# Fitting a minibinder to a Hyphomonadaceae ferredoxin

The binder covers a mixed surface on a ferredoxin from Hyphomonadaceae: helices bearing aromatic and aliphatic side chains, bordered by strands, loops and charged residues.

Target sequence: MAYRIHIHRRSTHWAKPSEGNITLDEVKALALKYPYLDFVEREERVGIGQCCGGKVCWTDDNILMGFQFAEGQLTADYVDDETVCRALYLAGLLKAKVQGDEGEFYRAGADGVEHYKS

Starting binder, 71 residues: QSKERRKLLQKLYISAGAIAFNMGFSEETAKSLLDSFRDKNIESFKNVSKENFKAMLADFQKELEAFKASQ

Predicted complex (target, then binder):
């Protein structure tokens, strides 16, 4: 099972959307404001239907390394120290937190990224 | 070479921003402090490498700490 990280405004990434959402408009605004960010619109399959969404990625990076927007959160499938650092940067711009599938939260320091429990 | 240096520089800006946000700085303050840091360390930024990368981040974090202490 793939390990993922999530950028969100809730107490945990699996909490109810009513605790806080990042909006699609906010994500699109980031891509318009910062020339090194792009928002690539993509149709997402949810059960039987399709839904609107997309990925936030750096303009010179592979879209597979991007952050998929869904249900008020951004999620990355490919996780390494660089991806976590990029997630922390985006989270800072969005006043959000970065959390992994095991419940750990991340933060950045000069020696690299580290995780903690809140 | 030039492309590799530009990628390292981008990674440096991303890492520096993430550190500043972790310390509670706003986007505007973080950018202002990073711009000031770059202006004082022009040669290091021009010659960013894997060897000086962590040291530059450590120096920036130290400046963030000093700024926070002065508030």
């Amino acid at each position: 099972m793939a390990y993922r990280i999530h950028i969100h405004r809730r107490s945990t990434h699996w909490a109810k959307p009513s605790e806080g959402n990042i909006t699609l408009d906010e994500v699109k605004a980031l891509a318009l404001k910062y020339p090194y960010l792009d928002f690539v619109e993509r149709e997402e399959r949810v059960g039987i239907g399709q839904c609107c969404g997309g990925k936030v990625c750096w303009t010179d990076d592979n879209i597979l390394m991007g952050f998929q927007f869904a249900e008020g959160q951004l999620t990355a499938d490919y996780v390494d120290d660089e991806t976590v650092c990029r997630a922390l940067y985006l989270a800072g711009l969005l006043k959000a937190k970065v959390q992994g599938d095991e419940g750990e939260f991340y933060r950045a320091g000069a020696d690299g990224v580290e995780h903690y429990k809140s | 070479q030039s492309k590799e240096r530009r990628k390292l520089l981008q990674k440096l800006y991303i890492s520096a921003g993430a550190i500043a946000f972790n310390m509670g700085f706003s986007e505007e303050t973080a950018k202002s402090l990073l711009d000031s840091f770059r202006d004082k360390n022009i040669e290091s930024f021009k010659n960013v490498s894997k060897e000086n990368f962590k040291a530059m981040l450590a120096d920036f974090q130290k400046e963030l700490e000093a700024f926070k202490a002065s508030q």

The binder's first helix lays Ile14, Ala18, Ile19 and Phe21 against the target. Its second supplies Glu27, and its fourth meets the target loop around Ala110.

All structures and binding changes here are computed, not measured. Each step makes replacements in the parent, the best design so far.

## p.Gln10Lys/p.Glu27Asp/p.Leu57Val

What's the verdict on these replacements? Unfavorable: much weaker predicted binding. The parent's Glu27 forms a salt bridge with target Lys33 and a hydrogen bond with Tyr34, while its Leu57 rests on target Ala110. Both side chains shorten, but the variant has no reliable placement, so the cause stays open.

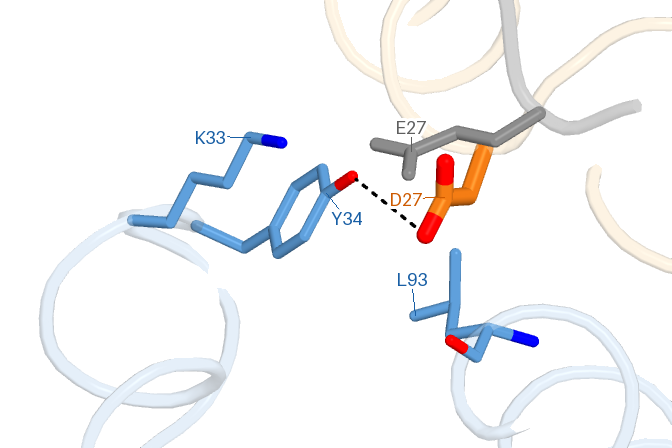
p.Glu27Asp beside target Lys33, Tyr34 and Leu93, with the old side chain gray, the new one orange and target residues blue. In every panel, a dashed line is a polar contact in that particular model; the text goes by what most predictions agree on, which may be fewer bonds.

## p.Gln10Gly/p.Ala18Glu/p.Leu57Val

Is this variant a gain, a loss or neutral? A large predicted loss. The binder sits differently: position 18 leaves target Leu88 for Cys85, bringing its new negative charge near Glu82, and binder Val57 makes no lasting contact. Repulsion may contribute, as may glycine's tendency to loosen a helix.

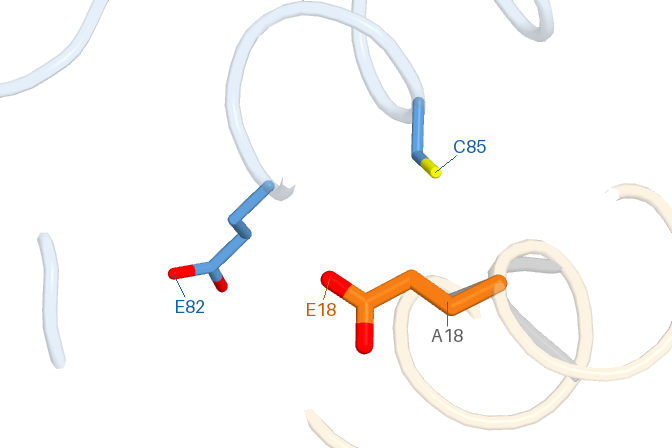
p.Ala18Glu near target Glu82 and Cys85, with the old binder laid onto the new pose.

## p.Lys54Asn/p.Leu57Ala/p.Gln61Asn

Should this be considered a downgrade from the parent? Yes, a steep predicted downgrade. Binder positions 54 and 57 lose steady contact, and Asn61 touches target Ala110 without glutamine's hydrogen bond to its backbone. Binder Ile19 also leaves target Ala108 and Gly109. New packing elsewhere apparently cannot compensate.

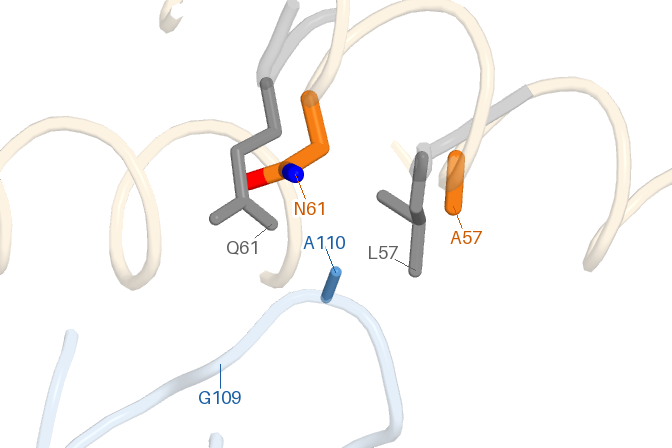
p.Gln61Asn and p.Leu57Ala beside target Gly109 and Ala110.

## p.Gln10Met/p.Ile19His/p.Asn22Tyr

Any binding benefit from this combination? None: it is a major predicted liability, with no dependable binding arrangement. The parent's Ile19 lies against target Ala108 and Gly109, and its Asn22 hydrogen-bonds to the Ala108 backbone. Rings may fit poorly so near the target's main chain, though no replacement is tested alone.

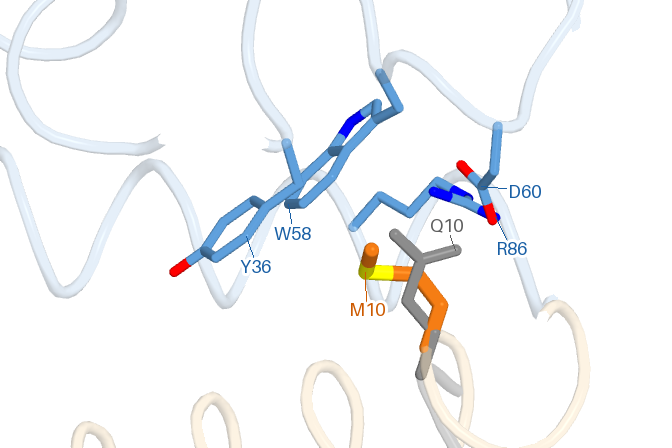
p.Gln10Met among target Tyr36, Trp58, Asp60 and Arg86.

## p.Phe21Asp

Does binding rise after p.Phe21Asp? No, it is predicted to fall sharply, and the binder's placement becomes uncertain. Binder Phe21 covers target Tyr89, Gly92 and Leu93. Aspartate probably removes that hydrophobic cover and brings a charge that is costly to bury.

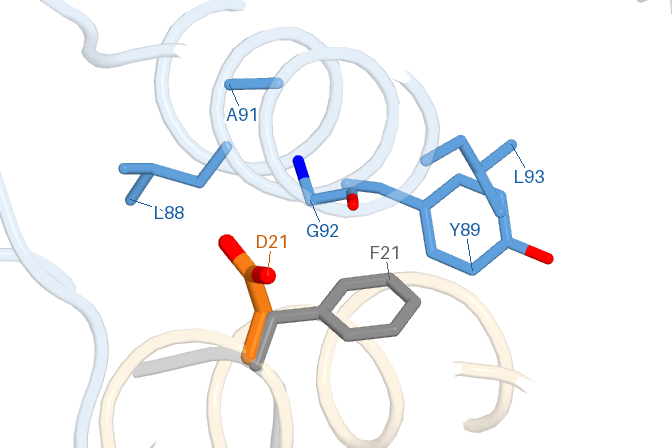
p.Phe21Asp laid onto the parent's pose, near target Tyr89, Gly92 and Leu93.

## p.Ile14Leu

Is p.Ile14Leu affinity-enhancing, affinity-reducing or affinity-neutral? Strongly affinity-reducing in the prediction, with no convincing docked position. Binder Ile14 nestles among target Trp58, Cys85, Arg86 and Tyr89. Leucine is similarly greasy and equal in size but branches farther out, suggesting that this site reads shape closely.

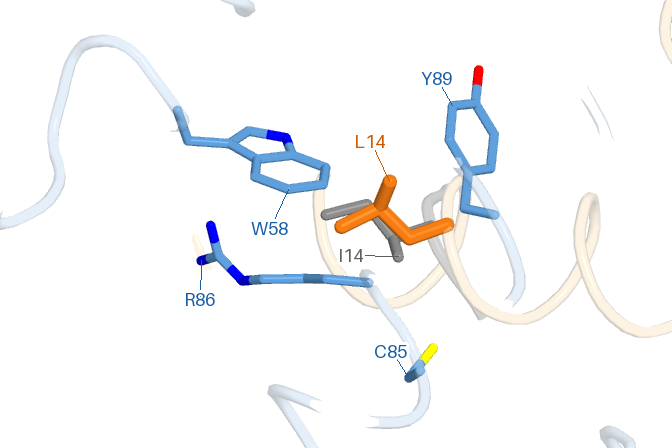
p.Ile14Leu among target Trp58, Cys85, Arg86 and Tyr89.

## p.Glu27Asp/p.Lys54Asn/p.Leu57Val

What's the verdict on this trio? Unfavorable: modelled binding is far weaker. Shorter side chains face both target Lys33 and the loop at Ala110 and Asp111. Losing reach at two edges could matter, but the variant yields no trustworthy contacts to confirm it.

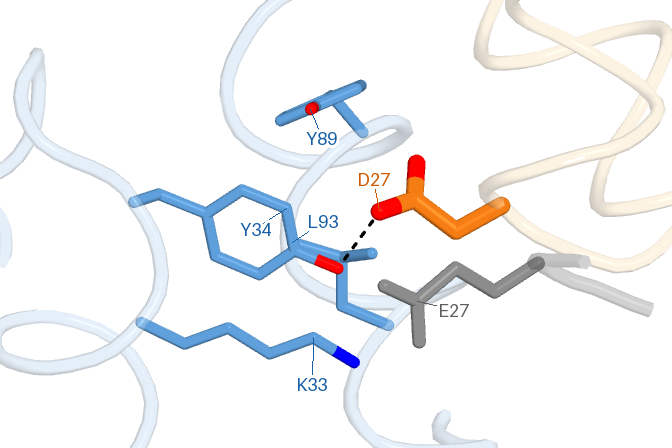
p.Glu27Asp near target Lys33, Tyr34, Tyr89 and Leu93.

## p.Gln10Ile/p.Ile14Tyr/p.Gly17Val

Gain, loss or neutral for these replacements? A heavy computed loss, without a settled binding position. Tyrosine may overfill the space occupied by binder Ile14, while valine adds bulk where binder Gly17 only grazes target Tyr89. Their effects cannot be separated from each other or from that of binder Ile10.

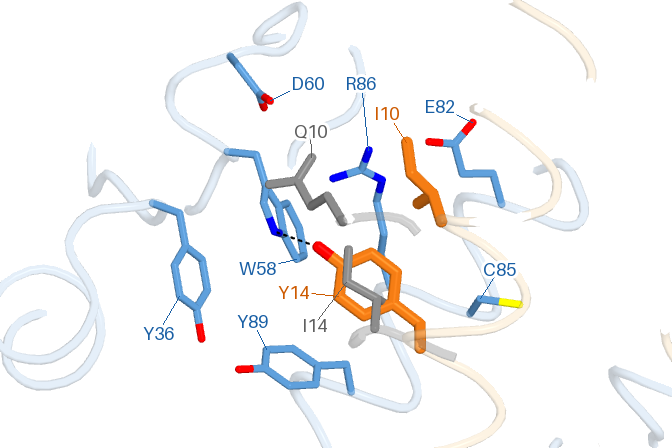
p.Ile14Tyr and p.Gln10Ile near target Trp58, Asp60, Cys85 and Tyr89.

## p.Gly17Met/p.Phe21Leu/p.Gln61Val

Is this variant a downgrade? No, the prediction is essentially a lateral move, and the parent stays. Binder Leu21 keeps phenylalanine's partners, Met17 leans on target Tyr89, and Val61 exchanges a hydrogen bond for packing on target Ala110. Other contacts come and go: binder Glu27, for example, gains a hydrogen bond to target Tyr36 but loses its salt bridge. The changes seem to cancel.

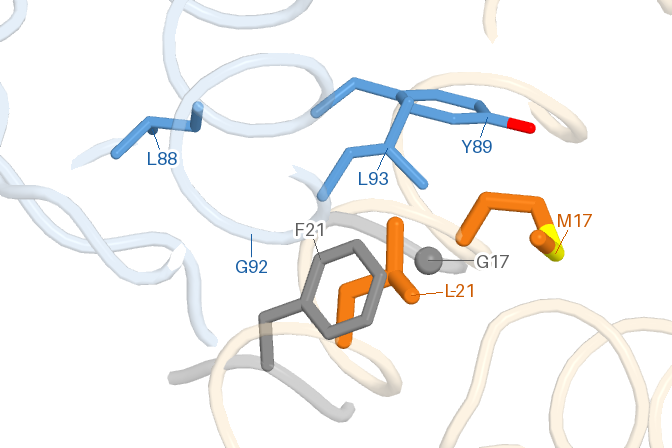
p.Phe21Leu and p.Gly17Met beside target Leu88, Tyr89, Gly92 and Leu93.

## p.Phe21Val/p.Glu27Gln/p.Leu57Gln

Any benefit from this set? None: it is a severe predicted liability, and the binder cannot be placed with confidence. Binder Val21 may be too short to cover its patch, Gln27 lacks the charge to pair with target Lys33, and Gln57 makes a hydrophobic position polar. Any could contribute.

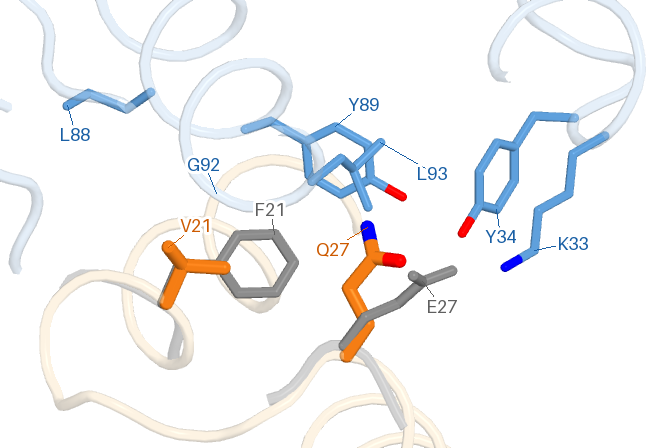
p.Glu27Gln and p.Phe21Val laid onto the parent's pose, near target Lys33, Tyr89 and Leu93.

## p.Ile14Pro

Does binding rise with p.Ile14Pro? No, computed binding falls steeply, leaving no reliable complex. Proline lacks the backbone hydrogen a helix needs, so it probably distorts the binder's first helix while giving up isoleucine's fit between target Trp58 and Tyr89.

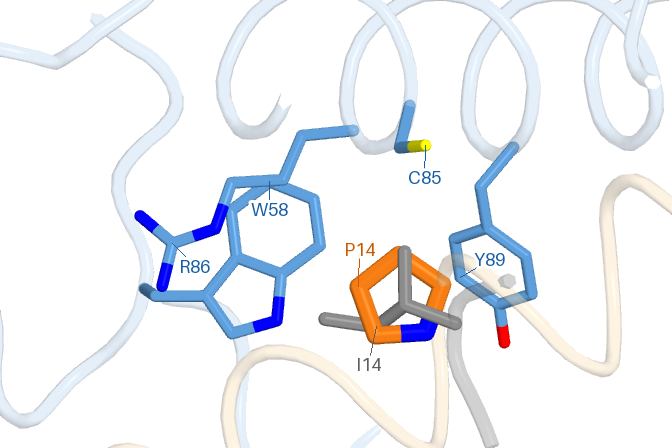
p.Ile14Pro beside target Trp58, Cys85, Arg86 and Tyr89.

## p.Ala58Leu

Does p.Ala58Leu enhance affinity, reduce it or leave it alone? It enhances predicted affinity, and the variant becomes the parent. Binder Ala58 only brushes target Ala110, whereas leucine reaches far enough to pack against it. The added nonpolar contact is the likely reason.

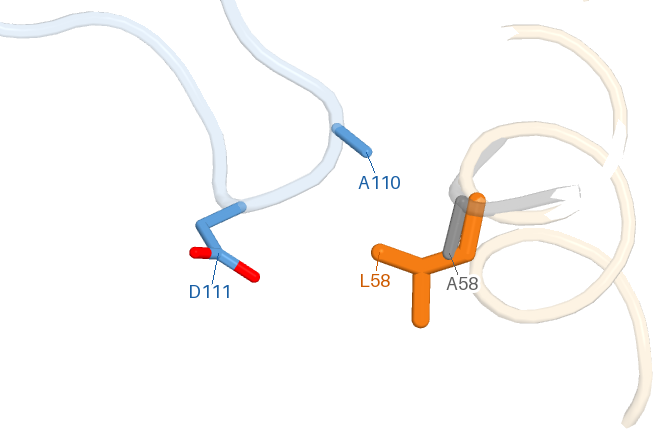
p.Ala58Leu beside target Ala110 and Asp111.

## p.Gln10Ile/p.Ile14Glu/p.Glu27Met

What's the verdict on this combination? Unfavorable: far weaker expected binding, with no clear placement. Binder Glu14 brings charge to a position that packs through a hydrocarbon side chain, and Met27 cannot form a salt bridge with target Lys33. Both are plausible causes.

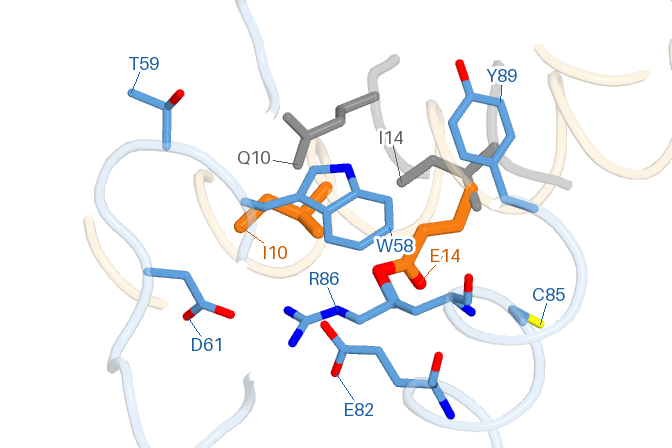
p.Ile14Glu and p.Gln10Ile near target Trp58, Asp61, Cys85 and Tyr89.

## p.Gln10Lys/p.Ser15Arg/p.Glu27Asp

Is this trio a gain, a loss or neutral? A predicted gain, and all three replacements carry forward. Where binder Gln10 hardly engages, Lys10 lies on target Trp58 and forms salt bridges with Asp60 and Asp61, despite the like charge of nearby Arg86. Binder Arg15 packs against target Cys85. Binder Asp27 keeps target Tyr34 and Leu93 but loses the Lys33 bridge, and binder Asn22 loses its hydrogen bond.

The opening step pairs the same Lys10 and Asp27 with Val57 and fares badly, so context evidently matters.

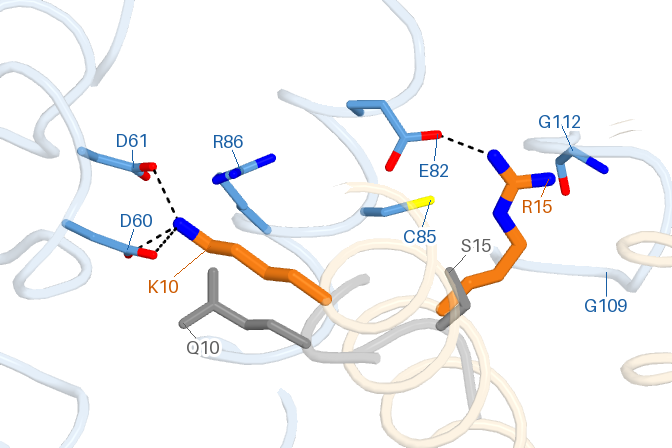
p.Gln10Lys and p.Ser15Arg near target Asp60, Asp61, Glu82, Cys85 and Arg86.

## p.Lys54Arg/p.Leu57Val/p.Leu58Ala

Should this count as a downgrade? No, it is a predicted upgrade and becomes the parent. Binder Arg54 keeps the salt bridge that the parent's lysine makes with target Asp111 and adds packing on Ala110. Binder Val57 still meets that alanine, while Ala58 returns to a glancing touch. Elsewhere, binder Arg15 gains a hydrogen bond to the target's Gly109 backbone. The arginine contacts may outweigh the lost leucine packing.

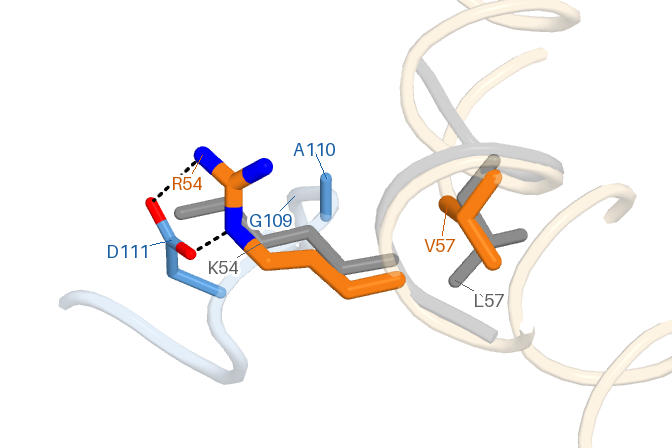
p.Lys54Arg and p.Leu57Val beside target Gly109, Ala110 and Asp111.

## p.Lys10Arg/p.Arg15Lys/p.Arg54Lys

Any benefit from these charge-preserving swaps? None: they are a predicted liability. Binder Arg10 gains a hydrogen bond to the target's Thr59 backbone but loses Asp60. Binder Lys15 lacks arginine's links to target Glu82 and Gly109, and binder Lys54 touches target Asp111 without a salt bridge. New polar contacts from binder Lys11 and Gln61 seem insufficient, suggesting that geometry matters alongside charge.

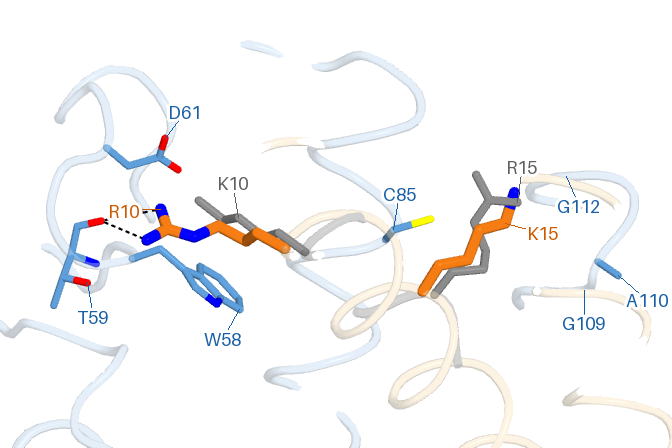
p.Lys10Arg and p.Arg15Lys near target Trp58, Thr59, Asp61, Cys85 and Gly109.

## p.Arg15Leu/p.Ala18Arg/p.Phe21Trp

Does binding rise after these replacements? No, modelled binding drops far below the parent's, with no credible docking. Binder Leu15 cannot make arginine's polar contacts, while Arg18 and Trp21 may crowd the target helix around Leu88 and Gly92. Their individual shares are unknown.

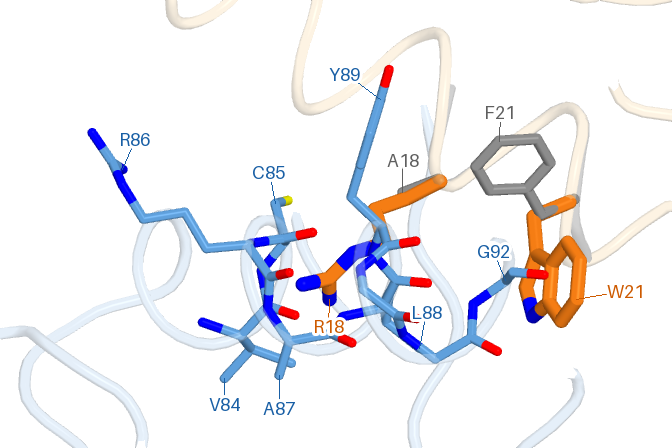
p.Phe21Trp and p.Ala18Arg laid onto the parent's pose, near target Cys85, Leu88, Tyr89 and Gly92.

## p.Gln10Lys/p.Ser15Arg/p.Glu27Asp/p.Lys54Arg/p.Leu57Val

The best design carries these five replacements, with position 58 back at alanine, and is predicted to bind far better than the start. In its confidently modelled interface, Asp27 does reach target Lys33.

Final sequence: QSKERRKLLKKLYIRAGAIAFNMGFSDETAKSLLDSFRDKNIESFKNVSKENFRAMVADFQKELEAFKASQ

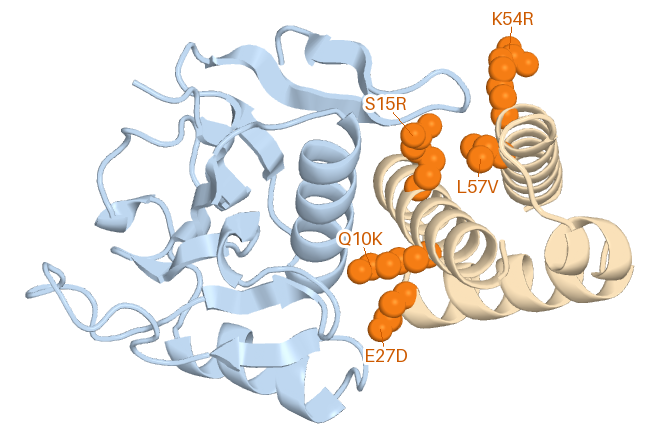
The final complex, with the target pale blue, the binder pale orange and side chains that differ from the start as orange spheres.

What does this target want from a binder? The predictions favor a closely fitted hydrophobic center: isoleucine at 14 between target Trp58 and Tyr89, and phenylalanine at 21, where leucine is tolerated in one combination. Binder Ala18 and Ile19 complete the packing, though neither is tested alone.

Around that center, they favor complementary charges: binder Lys10 for target Asp60 and Asp61, Arg15 for target Glu82, an acid at 27 for target Lys33 and Tyr34, and Arg54 for target Asp111, with a nonpolar residue at 57 against target Ala110. These preferences come from combined replacements.

They disfavor every tested substitute for binder Ile14, even leucine, as well as aspartate at 21 and combinations that put a large charged residue at 18 or strip contacts from the target's Ala110 loop.